The target is N5-carboxyaminoimidazole ribonucleotide mutase from Gammaproteobacteria.

Target sequence: MSALVGVIMGSKSDWSTLSHTADMLEKLGIPYEVKVVSAHRTPDLLFQYADEAEGRGIEVIIAGAGGAAHLPGMCAAKTHLPVLGVPVQSSMLSGVDSLLSIVQMPAGIPVATLAIGKAGAINAALLSASILGAKHPQFHAALKKFRAEQTDSVLDNPDPRHA

Starting nanobody, numbered sequentially along the chain: QVQLVESGGGLVQPGGSLRLSCAASGFDFDDYSMNWVRQPPGKGLEWVSGITLRGQYKTYADSVEGRFTIIRDNDKKMVYLQMTSLKTEDTAVYYCAREGALFSDDDGSELVVEGQGTQVTVSS

Predicted starting complex, target first:
């Protein structure tokens, strides 16, 4: 099974956030791979990963980082694949530094940036399904099923006093 | 109601093996990542291993990596922990735990321990 989504992160500690991306990709049936790639400590590995990803069949890269969160931008500079950035919550600024480090890319090298933390990690997987769905109808169908199940869950328990 | 029932613990010598089981019911098991945590005598809970919703990715604490394997069977609603090369330091009550709901609006992950656990004792 060749991976279509690459999930990368700057350290093992980011897994507590990016595991939610992995879980959602599995729920959607999207083949993915996970790799720790430090932007600052292993930059050659990052550049090699970004350069080779398209040739290996990757169609979307999801990159999570916290603090001085340069991984998504550095990755985006080395590939033409869509790069989705997940700001990981940080101890000092609760992820605002992560968010600003990822979203404030100069014109010409975009990173599509998601919410800080768990919500952003989940939504990165869902957005990957949207991107992949143009070529892979099964992921479009999986996304529609997910959205229908979410709607049904709310309709089945609409009274907030009975959470 | 949510139930997680751990079993398979026992007394074993150092170097031995055990396979722990966790039977889940009362929730949408397929929508939760599952974990093993343990409580050594006189200490707090420590995380041992985790597995993603469909089992594609497995994580381990440094102290157990290479010796323990986490497995899930979504058809049977079961989680397992295959333990080998057991050490006296592995003595603990072992619990399976689910991570918080996938659709939760909270920003954190939380391991939920709901069972009685199963005792593993490693001694000569």
């Amino acid at each position: 099974m060749s991976a279509l989504v690459g999930v990368i992160m700057g350290s093992k500690s980011d897994w507590s956030t990016l595991s939610h991306t992995a879980d959602m990709l599995e729920k959607l049936g999207i083949p993915y791979e996970v790799k720790v790639v430090s932007a600052h400590r292993t930059p050659d590995l990052l550049f090699q990963y970004a350069d080779e990803a398209e040739g290996r069949g990757i169609e979307v890269i999801i990159a999570g980082a916290g603090g001085a969160a340069h991984l998504p931008g550095m990755c985006a500079a080395k590939t033409h694949l869509p790069v989705l950035g997940v700001p990981v919550q940080s101890s000092m600024l609760s992820g605002v530094d992560s968010l600003l480090s990822i979203v404030q890319m100069p014109a010409g090298i975009p990173v599509a940036t998601l919410a800080i933390g768990k919500a952003g990690a989940i939504n990165a997987a869902l957005l990957s399904a949207s991107i992949l769905g143009a070529k892979h109808p099964q992921f479009h169908a999986a996304l529609k099923k997910f959205r229908a199940e979410q709607t049904d869950s709310v309709l089945d328990n609409p009274d907030p006093r009975h959470a | 109601q949510v139930q997680l029932v751990e079993s398979g613990g026992g007394l074993v010598q150092p170097g031995g093996s055990l396979r722990l089981s966790c039977a889940a019911s009362g929730f949408d098991f397929d929508d939760y990542s599952m974990n093993w945590v343990r409580q050594p005598p006189g200490k707090g809970l420590e995380w041992v291993s985790g597995i993603t919703l469909r089992g594609q990715y497995k994580t381990y604490a440094d102290s157990v990596e290479g010796r323990f394997t986490i497995i899930r069977d979504n058809d049977k609603k079961m989680v397992y922990l295959q333990m080998t090369s057991l050490k006296t330091e592995d003595t603990a009550v072992y619990y399976c735990a689910r991570e918080g709901a996938l659709f939760s609006d909270d920003d954190g992950s939380e391991l939920v321990v709901e069972g009685q656990g199963t005792q593993v004792t490693v001694s000569s």

All structures and binding outcomes here are computed, and none has been checked by experiment.

## Step 1: S33R/L53Y

Binder S33 only grazes target D23, while L53 rests against D23 and hydrogen-bonds through its backbone to target D23 and E26. If S33R/L53Y is introduced, the predicted verdict is severe impairment. No reliable pose emerges, perhaps because the larger side chains crowd the target helix. The starting design remains the baseline.

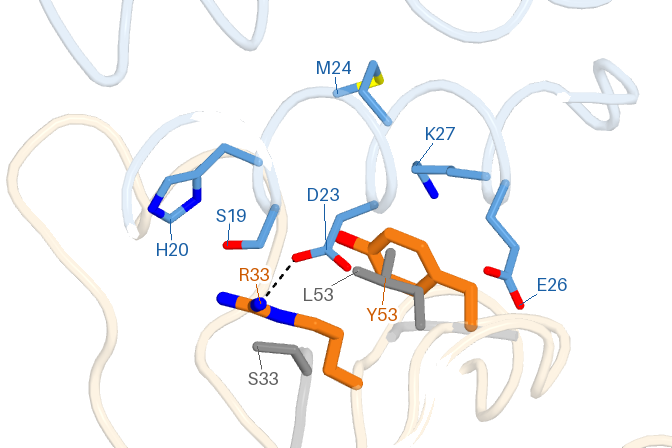
S33R/L53Y near target D23, E26 and K27, with old side chains gray, new ones orange and target residues blue. Dashes in these pictures mark polar contacts in a single prediction; only those that persist from model to model count as bonds in the text.

## Step 2: S33R/L53V

S33R/L53V changes the same two residues facing target D23, now with valine at 53. The computed call is unfavorable, and the baseline stays.

Binder R33 forms a salt bridge with target D23 and a hydrogen bond to S19. V53 still touches D23 but loses leucine's backbone hydrogen bonds, which may outweigh those gains. With R33 present, valine is evidently tolerated better than tyrosine.

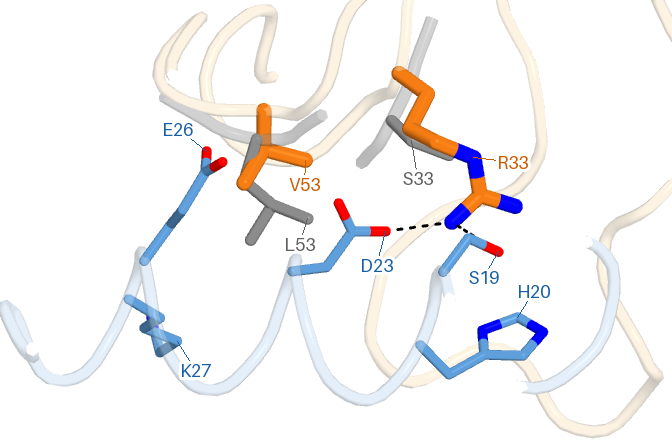
S33R/L53V beside target S19, D23 and E26.

## Step 3: Y57K/G100A

Binder Y57 lies against target W15 and V34, and G100 brushes target K118. The takeaway for Y57K/G100A is that predicted binding improves, and both swaps enter the baseline.

K57 keeps only the W15 contact, A100 has no steady partner, and binder F103 gains contact with target K27. These contacts do not readily explain the gain, though alanine may stiffen its loop.

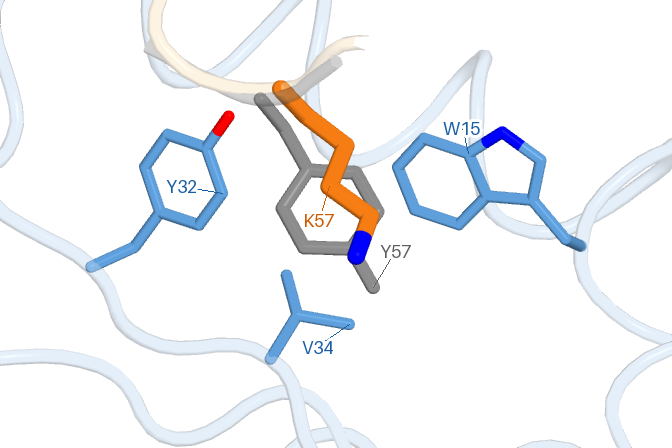
Y57K with target W15, Y32 and V34.

## Step 4: L53I/K57I

Binder L53 now leans on target D23 and K27, and K57 on target W15. In the L53I/K57I variant, the modelled bond with the target is stronger than in the baseline, so both swaps carry forward.

I53 retains the backbone hydrogen bonds and adds packing against target E26. I57 reaches target W15, Y32 and V34, a hydrophobic patch that plausibly suits isoleucine better than charged lysine. Either swap could be responsible.

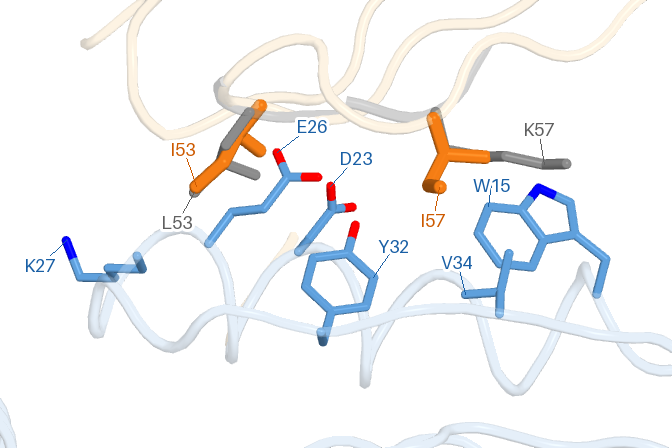
L53I/K57I among target W15, D23, E26, K27, Y32 and V34.

## Step 5: I53R/I57Y

Binder I53 fits against target D23, E26 and K27, while I57 covers the hydrophobic patch. Following I53R/I57Y, predicted affinity falls sharply from the baseline, and neither swap is kept.

The variant has no dependable pose. Since the starting design accommodates Y57, suspicion falls on arginine, which may be too long for this site despite the acidic residues nearby.

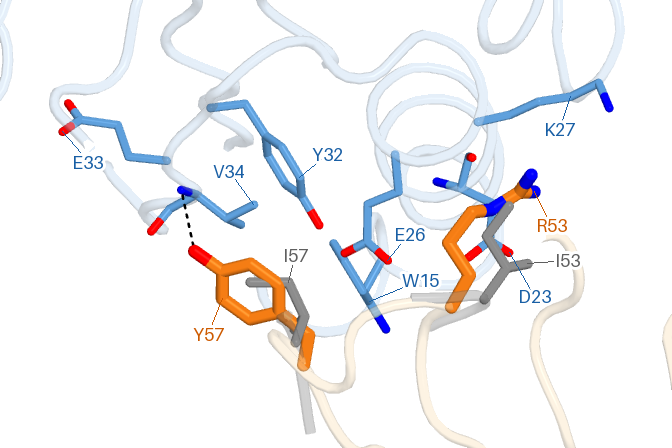
I53R/I57Y near target W15, D23, E26 and Y32.

## Step 6: I53R/I57M

I53R/I57M replaces the same isoleucines, one on the target helix and one on the hydrophobic patch. Set against the baseline, it leaves the predicted advantage with the baseline by a wide margin.

Again the binder cannot be placed with confidence. Flexible, nonpolar methionine offers no rescue, which supports, without proving, that R53 is the problem.

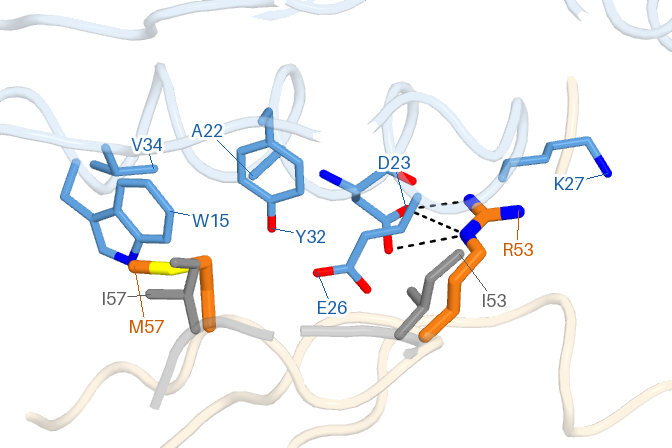
I53R/I57M with target W15, D23, E26, K27 and V34.

## Step 7: T59I/E99L

Binder T59 sits against target W15, and E99 just reaches target H20. If T59I/E99L is introduced, binding is expected to suffer greatly, so the baseline stands.

I59 contacts target K12 and W15, and L99 meets H20. Binder Y60 and E65 gain polar links to target K12, and binder S33 to target D23. However, binder T52 and F103 lose their packing on D23, and F103 also leaves target K27. The binder may be shifting into a poorer fit despite its new contacts.

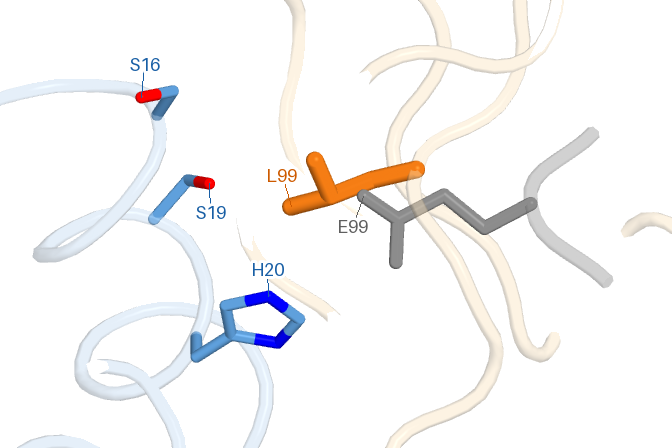
E99L beside target S16, S19 and H20.

## Step 8: I53W/L102F

Binder I53 nestles against the target helix, whereas L102 only skims target H20, D23 and K118. When I53W/L102F is evaluated, the computed call is strongly unfavorable, and the pair is dropped.

No convincing complex forms. As with tyrosine in step 1, a large ring at 53 may not fit, although F102 could contribute.

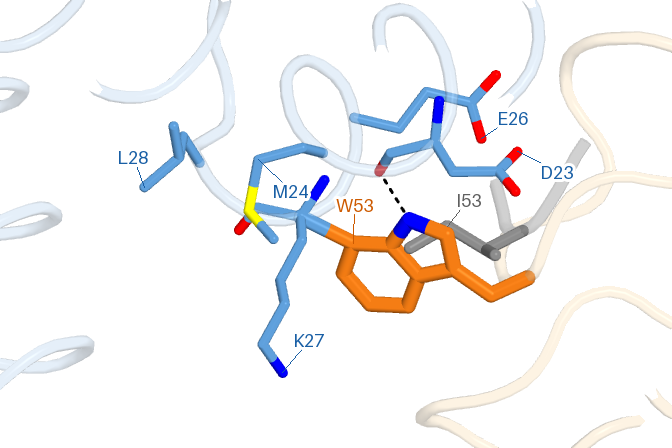
I53W near target D23, M24, E26 and K27.

## Step 9: T52M/I53K

Binder T52 touches target W15 and D23 and hydrogen-bonds to E26, next to I53 on the same helix. The takeaway for T52M/I53K is that predicted binding deteriorates badly. The baseline is unchanged.

The pose is too uncertain to read. Methionine lacks threonine's hydroxyl, and both new side chains are longer, so they may push the loop away from target E26.

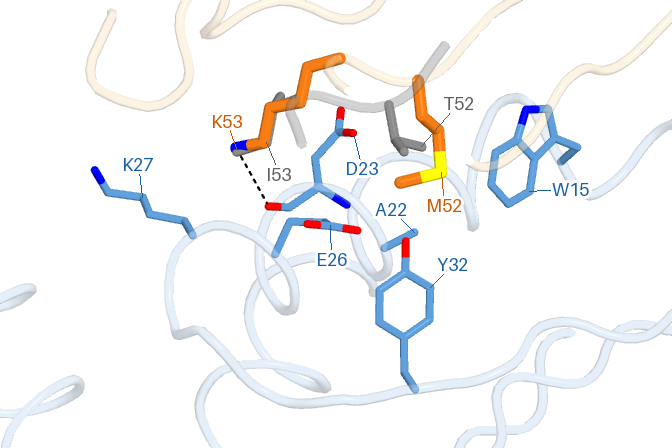
T52M/I53K with target W15, D23, E26 and K27.

## Step 10: I53K/G55H

Binder G55 makes only glancing contact with target E26, which I53 engages through packing and a backbone hydrogen bond. In the I53K/G55H variant, the modelled bond is far weaker than in the baseline, and both swaps are discarded.

No trustworthy pose results. Lysine at 53 is again suspect, but replacing glycine could also strain the loop's turn.

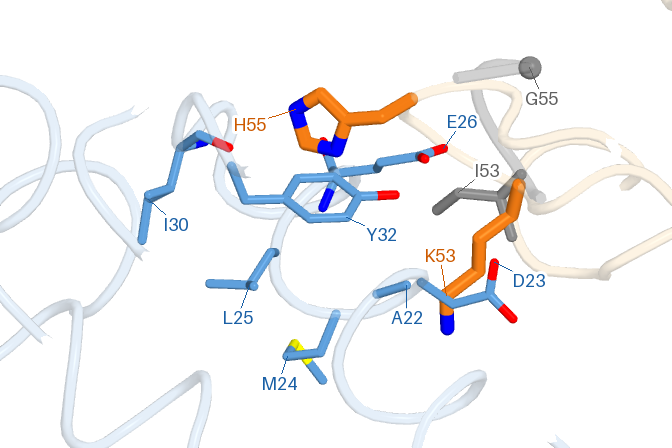
I53K/G55H laid onto the baseline's pose, near target D23, E26 and Y32.

## Step 11: Q56G/F103G

Binder Q56 contacts target E26 and Y32 and hydrogen-bonds to the Y32 backbone. Binder F103 covers target D23, M24 and K27. Following Q56G/F103G, predicted affinity decreases, so the baseline holds.

G56 makes a backbone hydrogen bond to E26, G103 has no stable contact, and binder E99 settles against target H20. Lost side-chain contacts or looser loops could explain the decline, and the two swaps cannot be separated.

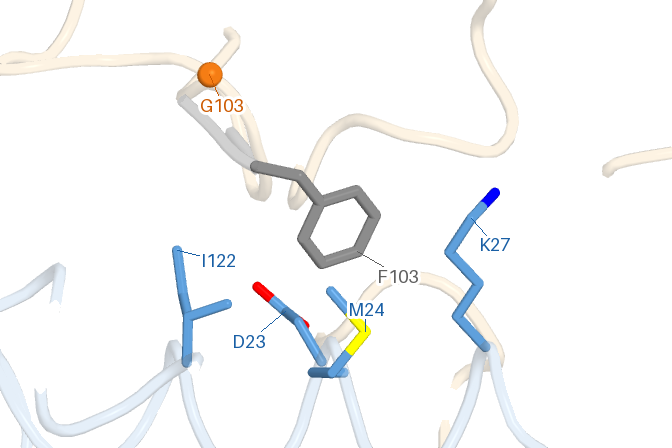
F103G beside target D23, M24, K27 and I122.

## Step 12: T52V/E99H

T52V/E99H alters the binder threonine that hydrogen-bonds to target E26 and the glutamate that lightly touches target H20. In predicted binding, the advantage goes overwhelmingly to the baseline.

The variant finds no well-defined pose. Valine has nearly the shape of threonine without its hydroxyl, suggesting that the E26 hydrogen bond matters, though H99 may share the blame.

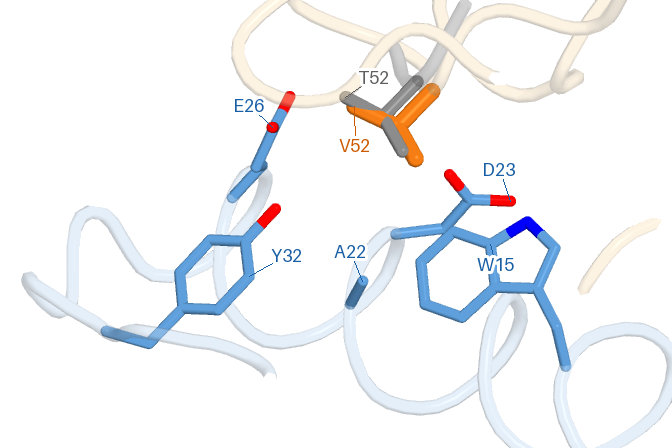
T52V with target W15, D23 and E26.

## Step 13: L102Y/S104F

Binder L102 lies loosely near target H20, D23 and K118, and S104 makes a backbone hydrogen bond to K118. If L102Y/S104F is introduced, the predicted verdict is essentially no change, and the baseline is retained.

Y102 rests on target M24, K27 and F146, and F104 on target Q150. Meanwhile binder A101 loses its backbone bond to K118, and F103 its contact with D23. Gains and losses seem to cancel.

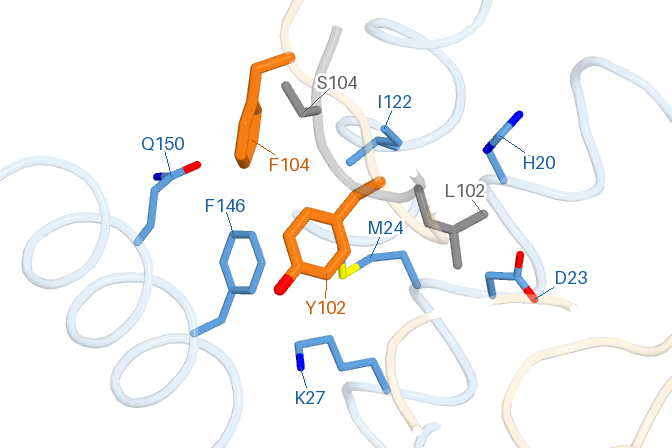
L102Y/S104F among target M24, K27, F146 and Q150.

## Step 14: F103D/S104D

Binder F103 spans target D23, M24 and K27, while S104 holds target K118 through a backbone hydrogen bond. When F103D/S104D is evaluated, the computed call is favorable, and this becomes the baseline.

Binder D103 and A100 now make the backbone bonds to K118, replacing those from positions 101 and 104. D104 only brushes target K118, A119 and I122. Binder A101 and L102 take up packing on D23 and M24, although I53 loses its backbone bond to target E26. The loop appears to rearrange, and its added negative charge may suit K118 even without a salt bridge.

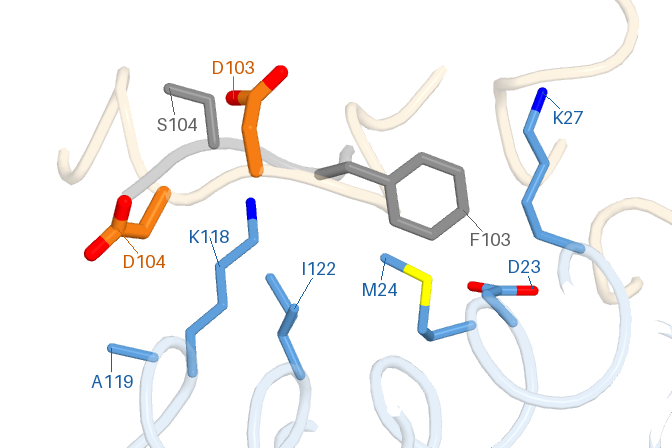
F103D/S104D near target M24, K118, A119 and I122.

## Step 15: I57P/D104S

Binder I57 lies across target W15, Y32 and V34, and D104 sits at the fringe near target K118. The takeaway for I57P/D104S is that predicted binding deteriorates steeply, so neither swap is adopted.

No reliable pose remains. Earlier baselines tolerate S104, making proline the likelier cause, since it restricts the backbone and removes an amide hydrogen.

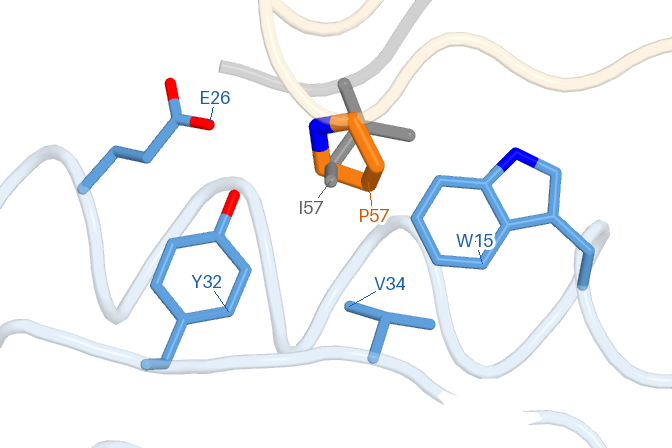
I57P with target W15, Y32 and V34.

## Step 16: T52K/R54K

Binder T52 is tucked against target W15, D23 and E26. Binder R54 contacts E26, with a backbone hydrogen bond, and lies near the like charge of target K27. In the T52K/R54K variant, the modelled bond is much weaker than in the baseline, which is kept.

The binder has no credible placement. R54K preserves the charge, so the more probable culprit is a long lysine in threonine's compact site.

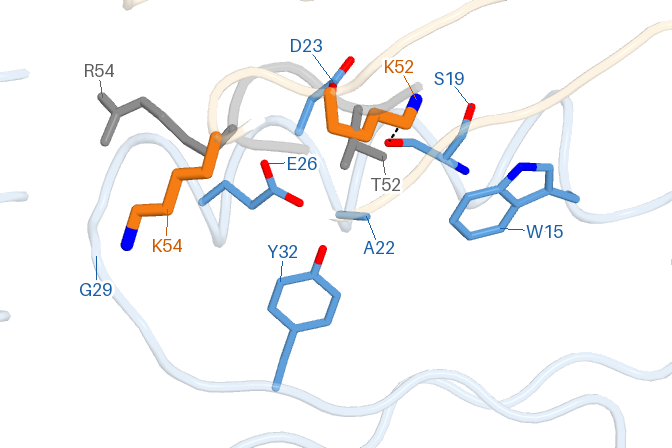
T52K/R54K beside target W15, D23 and E26.

## What the predictions favor

The best design comes from step 14 and carries L53I/Y57I/G100A/F103D/S104D. Its predicted binding is far better than that of the start, with a confidently modelled interface.

Final sequence: QVQLVESGGGLVQPGGSLRLSCAASGFDFDDYSMNWVRQPPGKGLEWVSGITIRGQIKTYADSVEGRFTIIRDNDKKMVYLQMTSLKTEDTAVYYCAREAALDDDDDGSELVVEGQGTQVTVSS

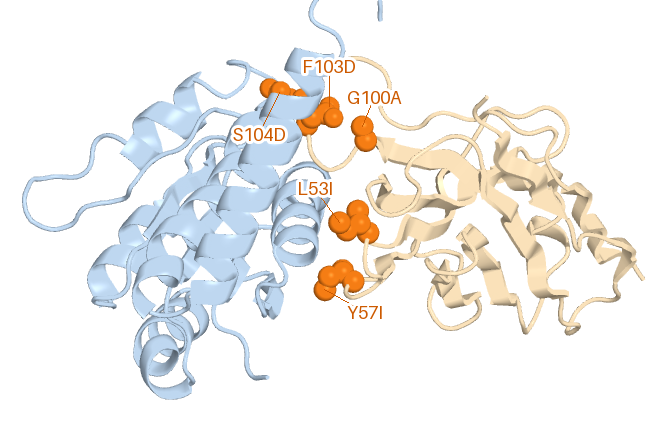
The whole final complex, with the target pale blue, the binder pale orange and side chains that differ from the start as orange spheres.

The predictions favor a binder whose residues 52 to 56 fit closely against target D23, E26 and K27. That means threonine at 52 to hydrogen-bond with E26, a compact aliphatic residue such as isoleucine at 53, and backbone hydrogen bonds to E26 from R54, G55 and Q56. Binder D31 adds a salt bridge to K27. The target's W15, Y32 and V34 patch appears to suit isoleucine at 57, with binder T59 alongside on W15.

In the binder's 99 to 104 loop, the favored arrangement has E99 against target H20, nonpolar A101 and L102 on the helix, backbone bonds to target K118, and aspartates at 103 and 104. Adding aromatic rings at 102 and 104 brings no net predicted gain.

Because swaps come in pairs, warnings about single positions remain inferences. The predictions argue against aromatic or long basic residues at 53, replacing T52, proline at 57, paired glycines at 56 and 103, and the more hydrophobic T59I/E99L combination.